# Designing a minibinder against an AraC/XylS-type helix-turn-helix protein

A surface that mixes greasy side chains with acids, amides and exposed backbone poses a chemical problem: a binder has to cover the nonpolar parts without stranding polar groups that would otherwise be satisfied by water. Our target, an HTH araC/xylS-type domain-containing protein from Alphaproteobacteria, presents such a surface to a helical, 93-residue minibinder. Every structure and outcome here is a prediction, with no affinity measurement behind it.

Target sequence: MNSPTSLLPDIEDLMPDVERAQQYIGAHLDDAMTVGDVAAAAGVAHRTLYKHFHDTRGTSPMRYARDCRFAEVREALLQACPQDTVTTIAVQWGFCHLGRFSVEYRRRYGERPSETLRRGCPA

Starting binder: NELERYIRILQKIAKILRESRDSDYSKEELLILLELFEQLLERLRQSGSSPEEIEEQERVYERFKKNNPDLYKAFEKSRRRERFLRRRRRRRR

Modelled complex:
Amino acid sequence: MNSPTSLLPDIEDLMPDVERAQQYIGAHLDDAMTVGDVAAAAGVAHRTLYKHFHDTRGTSPMRYARDCRFAEVREALLQACPQDTVTTIAVQWGFCHLGRFSVEYRRRYGERPSETLRRGCPA
Amino acid sequence: NELERYIRILQKIAKILRESRDSDYSKEELLILLELFEQLLERLRQSGSSPEEIEEQERVYERFKKNNPDLYKAFEKSRRRERFLRRRRRRRR
């Protein structure tokens, strides 16, 4: 077990607010969410949350949430029911600007959302 | 659970329709969201459940049509053309 984690002293133990933020984000991905909601759940001010989240994750809390939402959408497309469409699934996870969603989805995953859907729900 | 999913999606679209400003969404995006809204509302009607939610969403839709007659006219034109093309495809053998 060769792990480079020795260069990252127990940051998770030193940053419980980030852990609470991640838990809140994961539980509310299909709901409207503001940085204020996440900060309240983490028990810290917005600036503290942003700083600690960057220190531990290298990203912002809301960008992390968006990344998680894309992962949820892809999983939903792969497991889609016959009545699902790309639009249904995207809107469910808060992607209402469908052109922007489709462009970014393809950038992230190398295929269009409709192509993923077709594999998840074969005829 | 599936009906609750549809209700949440309808509520998201309803919020957009109530709060939309011209710069937030393109005409094409709004037409796509309207199509989804109608489809999901019809699925709720067919389920026979949530009559209060259905009535609320119908009020949102009617208000949107009243406040956006040009967009709704384009939406109906697009739907009429799509239905026409679908019937021609289904009439081959």

At the start, the binder's first helix runs past the target's Asp84, Gln92, Val91, Asp30 and Cys96. A loop reaches the target's His97, and the second helix lies against its Leu98, Thr87, Thr88, Val91 and Gln83. Each trial makes substitutions in the binder and is compared with the reference, the best design so far.

1. What happens with Ile13Tyr + Ile16Tyr + Asp24Thr? The variant is predicted to bind far worse. In the reference, Ile13 grazes the target's Val91, Ile16 rests on its Cys96, and the backbone of loop residue Asp24 hydrogen-bonds to its His97. The variant has no reliable placement on the target. The tyrosines may crowd the first helix, but their effect cannot be separated from the loop change.

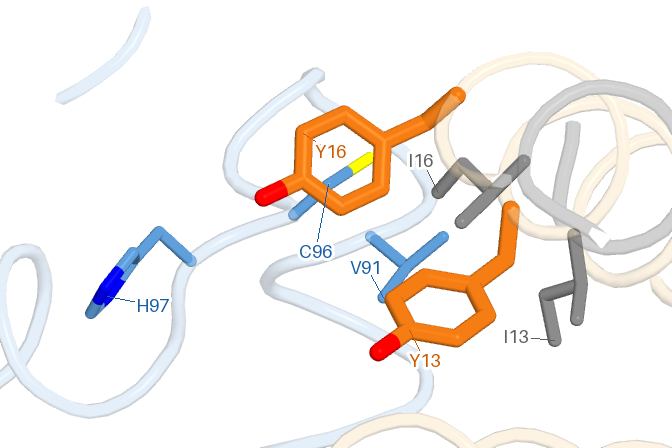
Ile13Tyr and Ile16Tyr near the target's Val91, Cys96 and His97, with old side chains in gray, new ones in orange and target residues in blue. Each close-up shows one of several predicted models, with close polar atoms joined by dashes; the text counts only contacts that most of the models share.

2. How does Lys12Arg + Ser26Thr + Glu35Ala fare? Predicted binding is about the same, so the reference stays. Lys12 hydrogen-bonds to the target's backbone at Asp30 and Gln92. Arginine keeps these bonds, adds the Val91 backbone and leans on Gly94 and Cys96. Positions 26 and 35 make no lasting contact either way. Elsewhere, the binder's Glu29 bonds to the target's Leu98 and Gly99 backbone, and its Ile32 meets the target's Thr87. More contacts need not mean a better design.

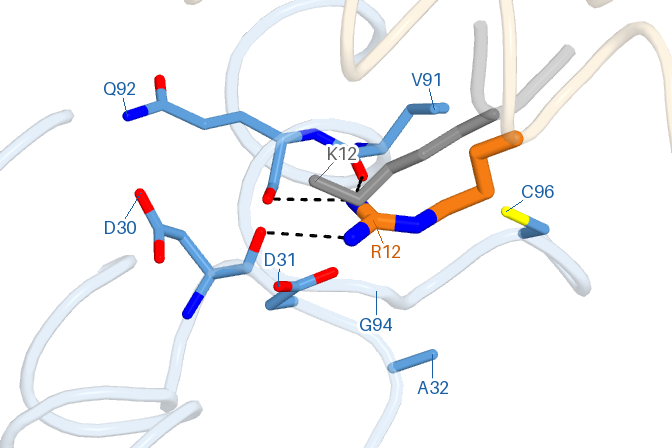
Lys12Arg beside the target's Asp30, Val91, Gln92, Gly94 and Cys96.

3. What does Glu29Asp do? It is predicted to bind better and becomes the reference. Glu29, in the second helix, lies against the target's His97. Aspartate keeps that contact, touches Leu98 and hydrogen-bonds to the backbone of Leu98 and Gly99, while the binder's Leu33 also settles onto Leu98. Backbone NH groups are good partners for a carboxylate. Glutamate reaches this backbone too in trial 2, so aspartate's advantage may be a shorter side chain with less flexibility to lose.

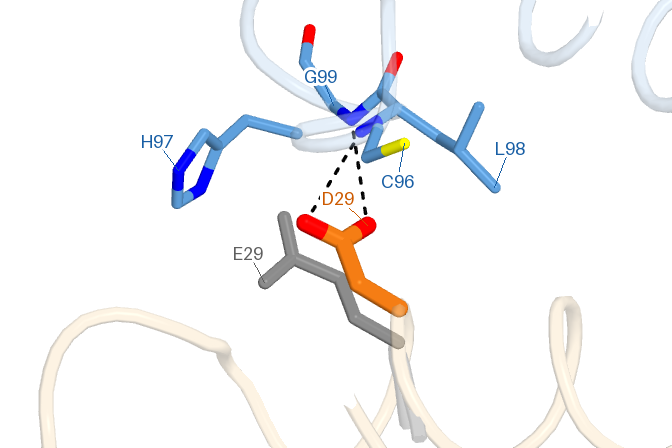
Glu29Asp beside the target's His97, Leu98 and Gly99.

4. Does the isomer swap Leu36Ile matter? Yes, this is a poorer predicted binder. Leu36, in the second helix, sits on the target's Thr87. Isoleucine touches Thr88 as well, but the binder's Asp29 loses its packing against the target's His97. Branching closer to the backbone may shift how the helix sits.

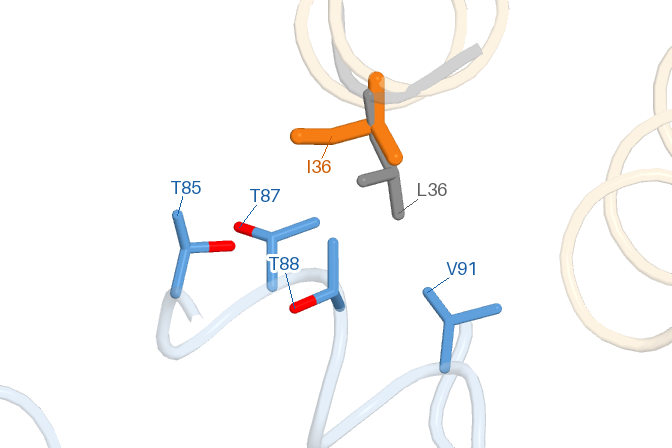
Leu36Ile next to the target's Thr87, Thr88 and Val91.

5. What follows from the charge reversal Glu19Arg? The design is about as likely to bind, by the model, and the reference is kept. Neither side chain at this first-helix position holds a contact with the target, which probably explains the indifference.

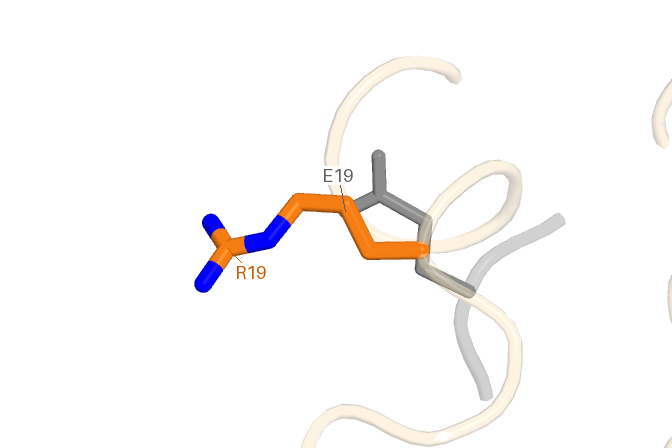
Glu19Arg, with no target residue close enough to draw.

6. And Arg8Tyr + Asp29Thr + Leu36Lys? The combination is computed to be strongly unfavorable. In the reference, Arg8 only brushes the target's Asp30, Asp29 bonds to its Leu98 and Gly99 backbone, and Leu36 covers its Thr87. No dependable pose emerges for the variant. Removing the carboxylate and putting a charge at a packing position are both plausible costs, though neither is isolated.

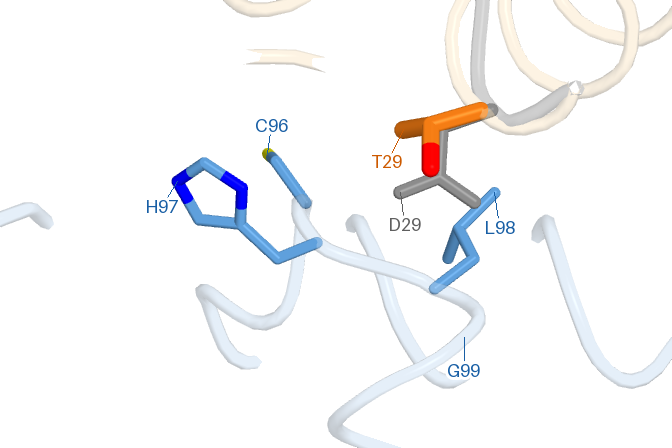
Asp29Thr near the target's His97, Leu98 and Gly99, with the variant laid onto the earlier design's pose.

7. Where does Tyr25Ile + Leu36Phe lead? To a much poorer predicted binder. In the loop, isoleucine touches the target's Cys96 and His97 just as tyrosine does, and phenylalanine at 36 keeps Thr87 while adding Thr88. These contacts do not explain the drop, and either substitution could be responsible.

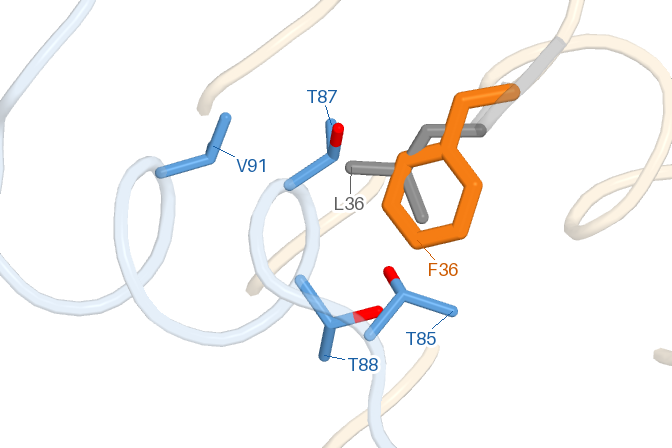
Leu36Phe beside the target's Thr87, Thr88 and Val91.

8. What about Tyr25Arg on its own? It is predicted to bind worse. Arginine still lies against the target's Cys96 and His97, so the partners are unchanged. A rigid aromatic ring may simply fit this surface better than a flexible, charged chain.

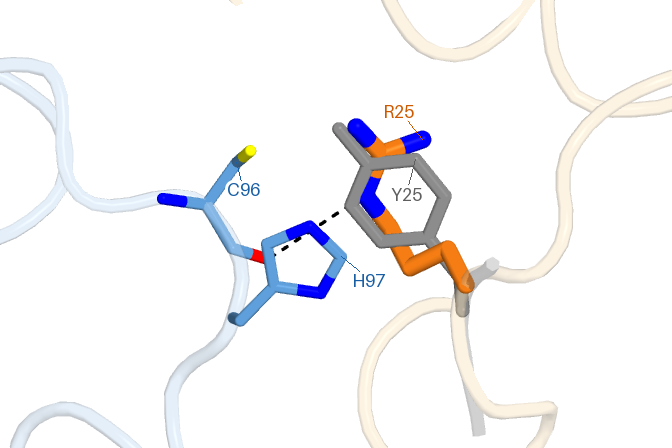
Tyr25Arg against the target's Cys96 and His97.

9. What comes of Phe64Trp + Arg92Pro? The design is more likely to bind, by the model, and takes over as the reference. Position 64 is in the binder's third helix and 92 in its tail, and neither has a steady contact with the target before or after. An effect on the binder's own fold is possible, but the interface offers no explanation.

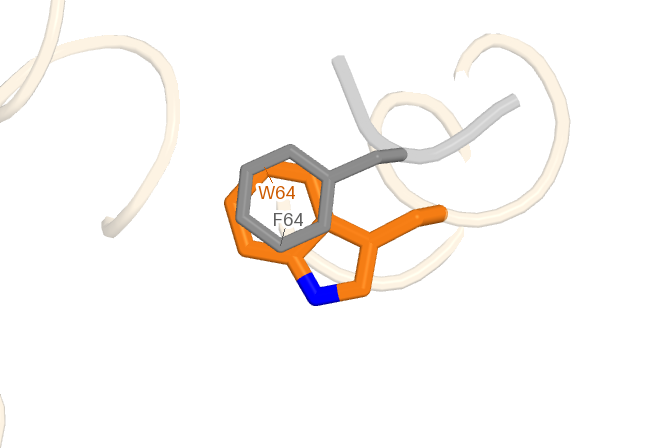
Phe64Trp, with no target residue within drawing distance.

10. How does Arg8Lys + Ile32Leu + Arg93Gln compare? It is a better predicted binder, and all three substitutions are carried forward. Arg8 only skims the target's Asp30 and Asp31, whereas lysine forms a salt bridge with Asp30. Leucine at 32 gives up isoleucine's contact with the target's Thr87 but stays on Leu98, and position 93 remains off the interface. The binder's Lys12 and Arg43 also gain hydrogen bonds to the target's backbone, at Val91 and Gln83 respectively. Better polar pairing may underlie the gain, but no single substitution can claim it.

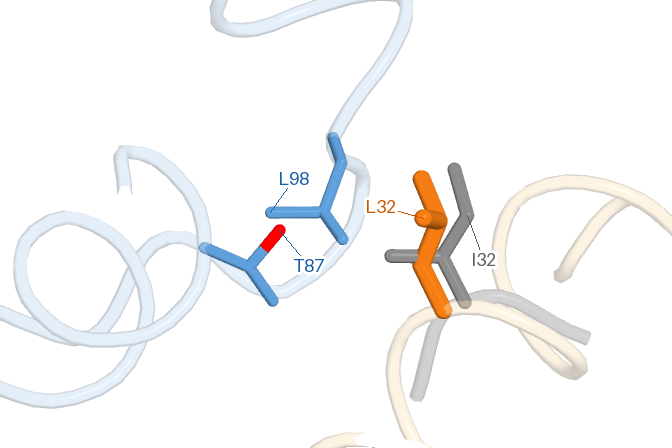
Ile32Leu beside the target's Thr87 and Leu98.

11. What is the effect of Lys12Thr + Leu36Met + Arg43Leu? The variant is far less likely to bind, by the model. In the reference, Lys12 bonds to the target's backbone at Asp30, Val91 and Gln92, Leu36 covers Thr87, Thr88 and Val91, and Arg43 bonds to the Gln83 backbone. The variant docks differently: Thr12 meets the target's Ala32, Met36 grazes its Arg69, and Leu43 lands on its Val91 and Cys96. Losing the long hydrogen-bond donors may remove what holds the original orientation.

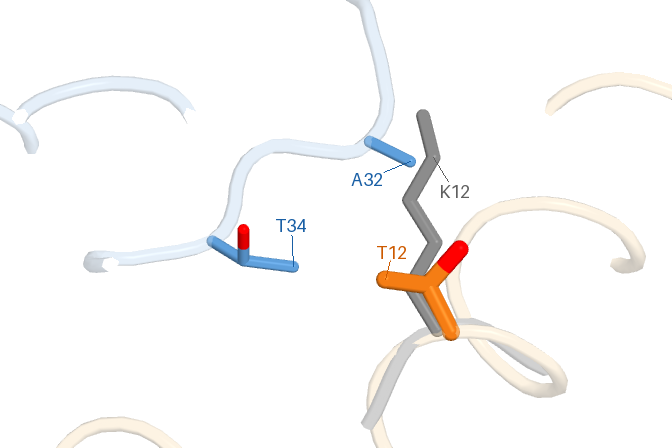
Lys12Thr near the target's Ala32 and Thr34, with the old binder laid onto the new pose.

12. Does Asp24Glu + Glu42Leu + Ser78His change anything? Predicted binding hardly moves, and the reference stands. Either acid at 24 makes only glancing contact with the target's His97, while positions 42 and 78, in the second and fourth helices, do not engage the target.

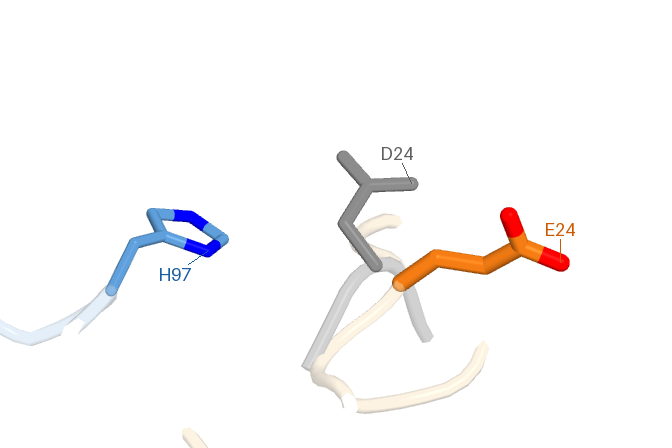
Asp24Glu near the target's His97.

13. What results from Leu36Tyr + Arg43Phe? The pair is computed to be highly unfavorable, leaving no trustworthy pose. Tyrosine may be too large for the place Leu36 fills against the target's Thr87, Thr88 and Val91. Phenylalanine, for its part, cannot donate the hydrogen bond that Arg43 makes to the target's Gln83 backbone.

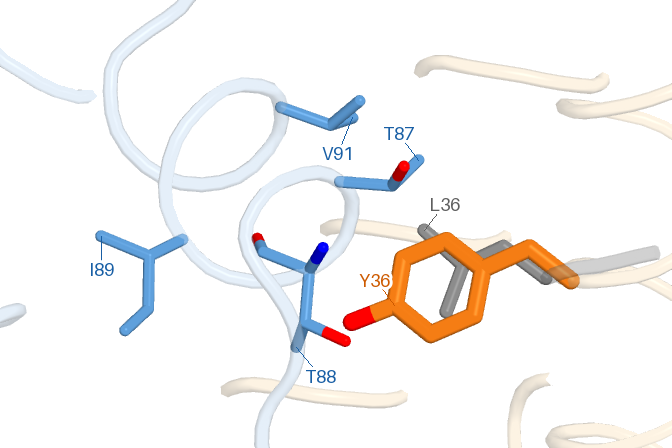
Leu36Tyr near the target's Thr87, Thr88 and Val91, with the variant laid onto the earlier design's pose.

14. How about Ile9Phe + Ile13Met + Leu33Met? This variant is predicted to bind much worse. In the reference, Ile9 rests on the target's Val91 and Gln92, Ile13 lightly touches its Val91, and Leu33 lies on its Leu98. The replacements are all hydrophobic, yet the model cannot place the variant with confidence, which suggests that shape matters somewhere among these positions.

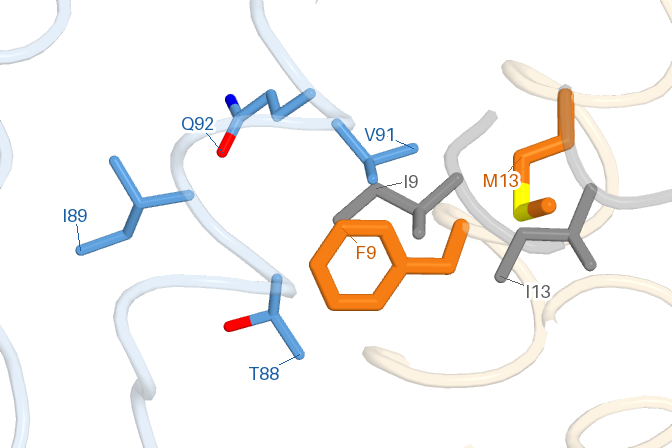
Ile9Phe and Ile13Met near the target's Thr88, Val91 and Gln92.

15. What does Arg5Tyr + Tyr25His + Leu32Tyr bring? A far poorer predicted binder, with no convincing pose. The binder's Arg5 forms a salt bridge with the target's Asp84 and a hydrogen bond with its Gln92, and tyrosine lacks the charge for that bridge. Tyr25 on the target's Cys96 and His97 and Leu32 on its Leu98 change too, so the loss cannot be assigned to one site.

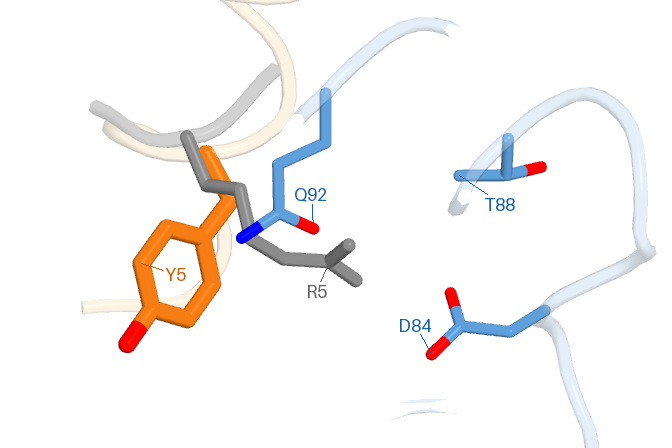
Arg5Tyr near the target's Asp84, Thr88 and Gln92, with the variant laid onto the earlier design's pose.

16. What does Asp24Glu + Ser78His do with Glu42 left in place? The change is computed to be roughly neutral and is not kept. Glu24 again just brushes the target's His97, and His78 stays off the interface, although the binder's Lys8 gains a salt bridge with the target's Asp31. The comparison with trial 12 suggests that Glu42Leu matters little.

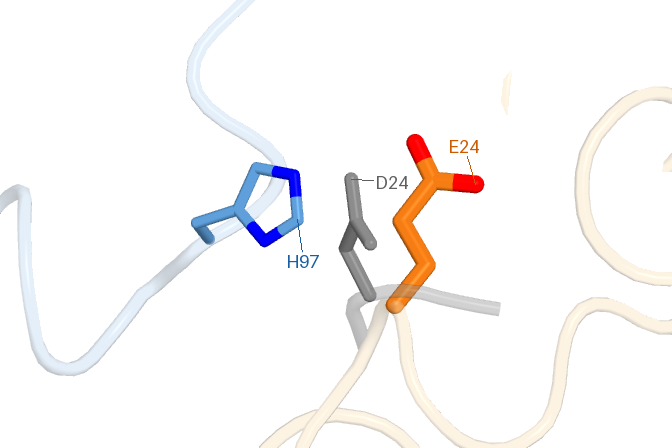
Asp24Glu alongside the target's His97.

The best design is the one from trial 10, carrying Arg8Lys + Glu29Asp + Ile32Leu + Phe64Trp + Arg92Pro + Arg93Gln. It is predicted to bind far better than the starting design, and its interface is modelled with confidence.

Final binder: NELERYIKILQKIAKILRESRDSDYSKEDLLLLLELFEQLLERLRQSGSSPEEIEEQERVYERWKKNNPDLYKAFEKSRRRERFLRRRRRRPQ

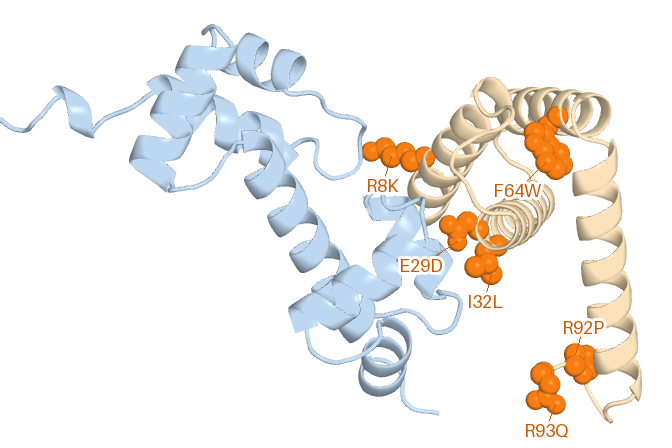
The whole final complex, with the target in pale blue, the binder in pale orange and side chains that differ from the start as orange spheres.

What does this target want from a binder? The predictions favor a compact hydrophobic center: the binder's Ile9 and Leu36 around the target's Val91, Leu32 and Leu33 on its Leu98, Ile16 on its Cys96, and Tyr25 across its Cys96 and His97. Around that center, they favor a short acid at binder position 29 for the target's Leu98 and Gly99 backbone. They also favor long, basic side chains: Arg5 for the target's Asp84, Lys8 for its Asp30, lysine or arginine at 12 for the backbone around its Gln92, and Arg43 for its Gln83.

The predictions disfavor isoleucine at 36 and arginine at 25, each tested alone. Combinations that put aromatic rings in place of the aliphatic packing residues, or remove the basic side chains, also fare badly, though the individual causes remain uncertain. The clearest single predicted gain comes from shortening the acid at position 29.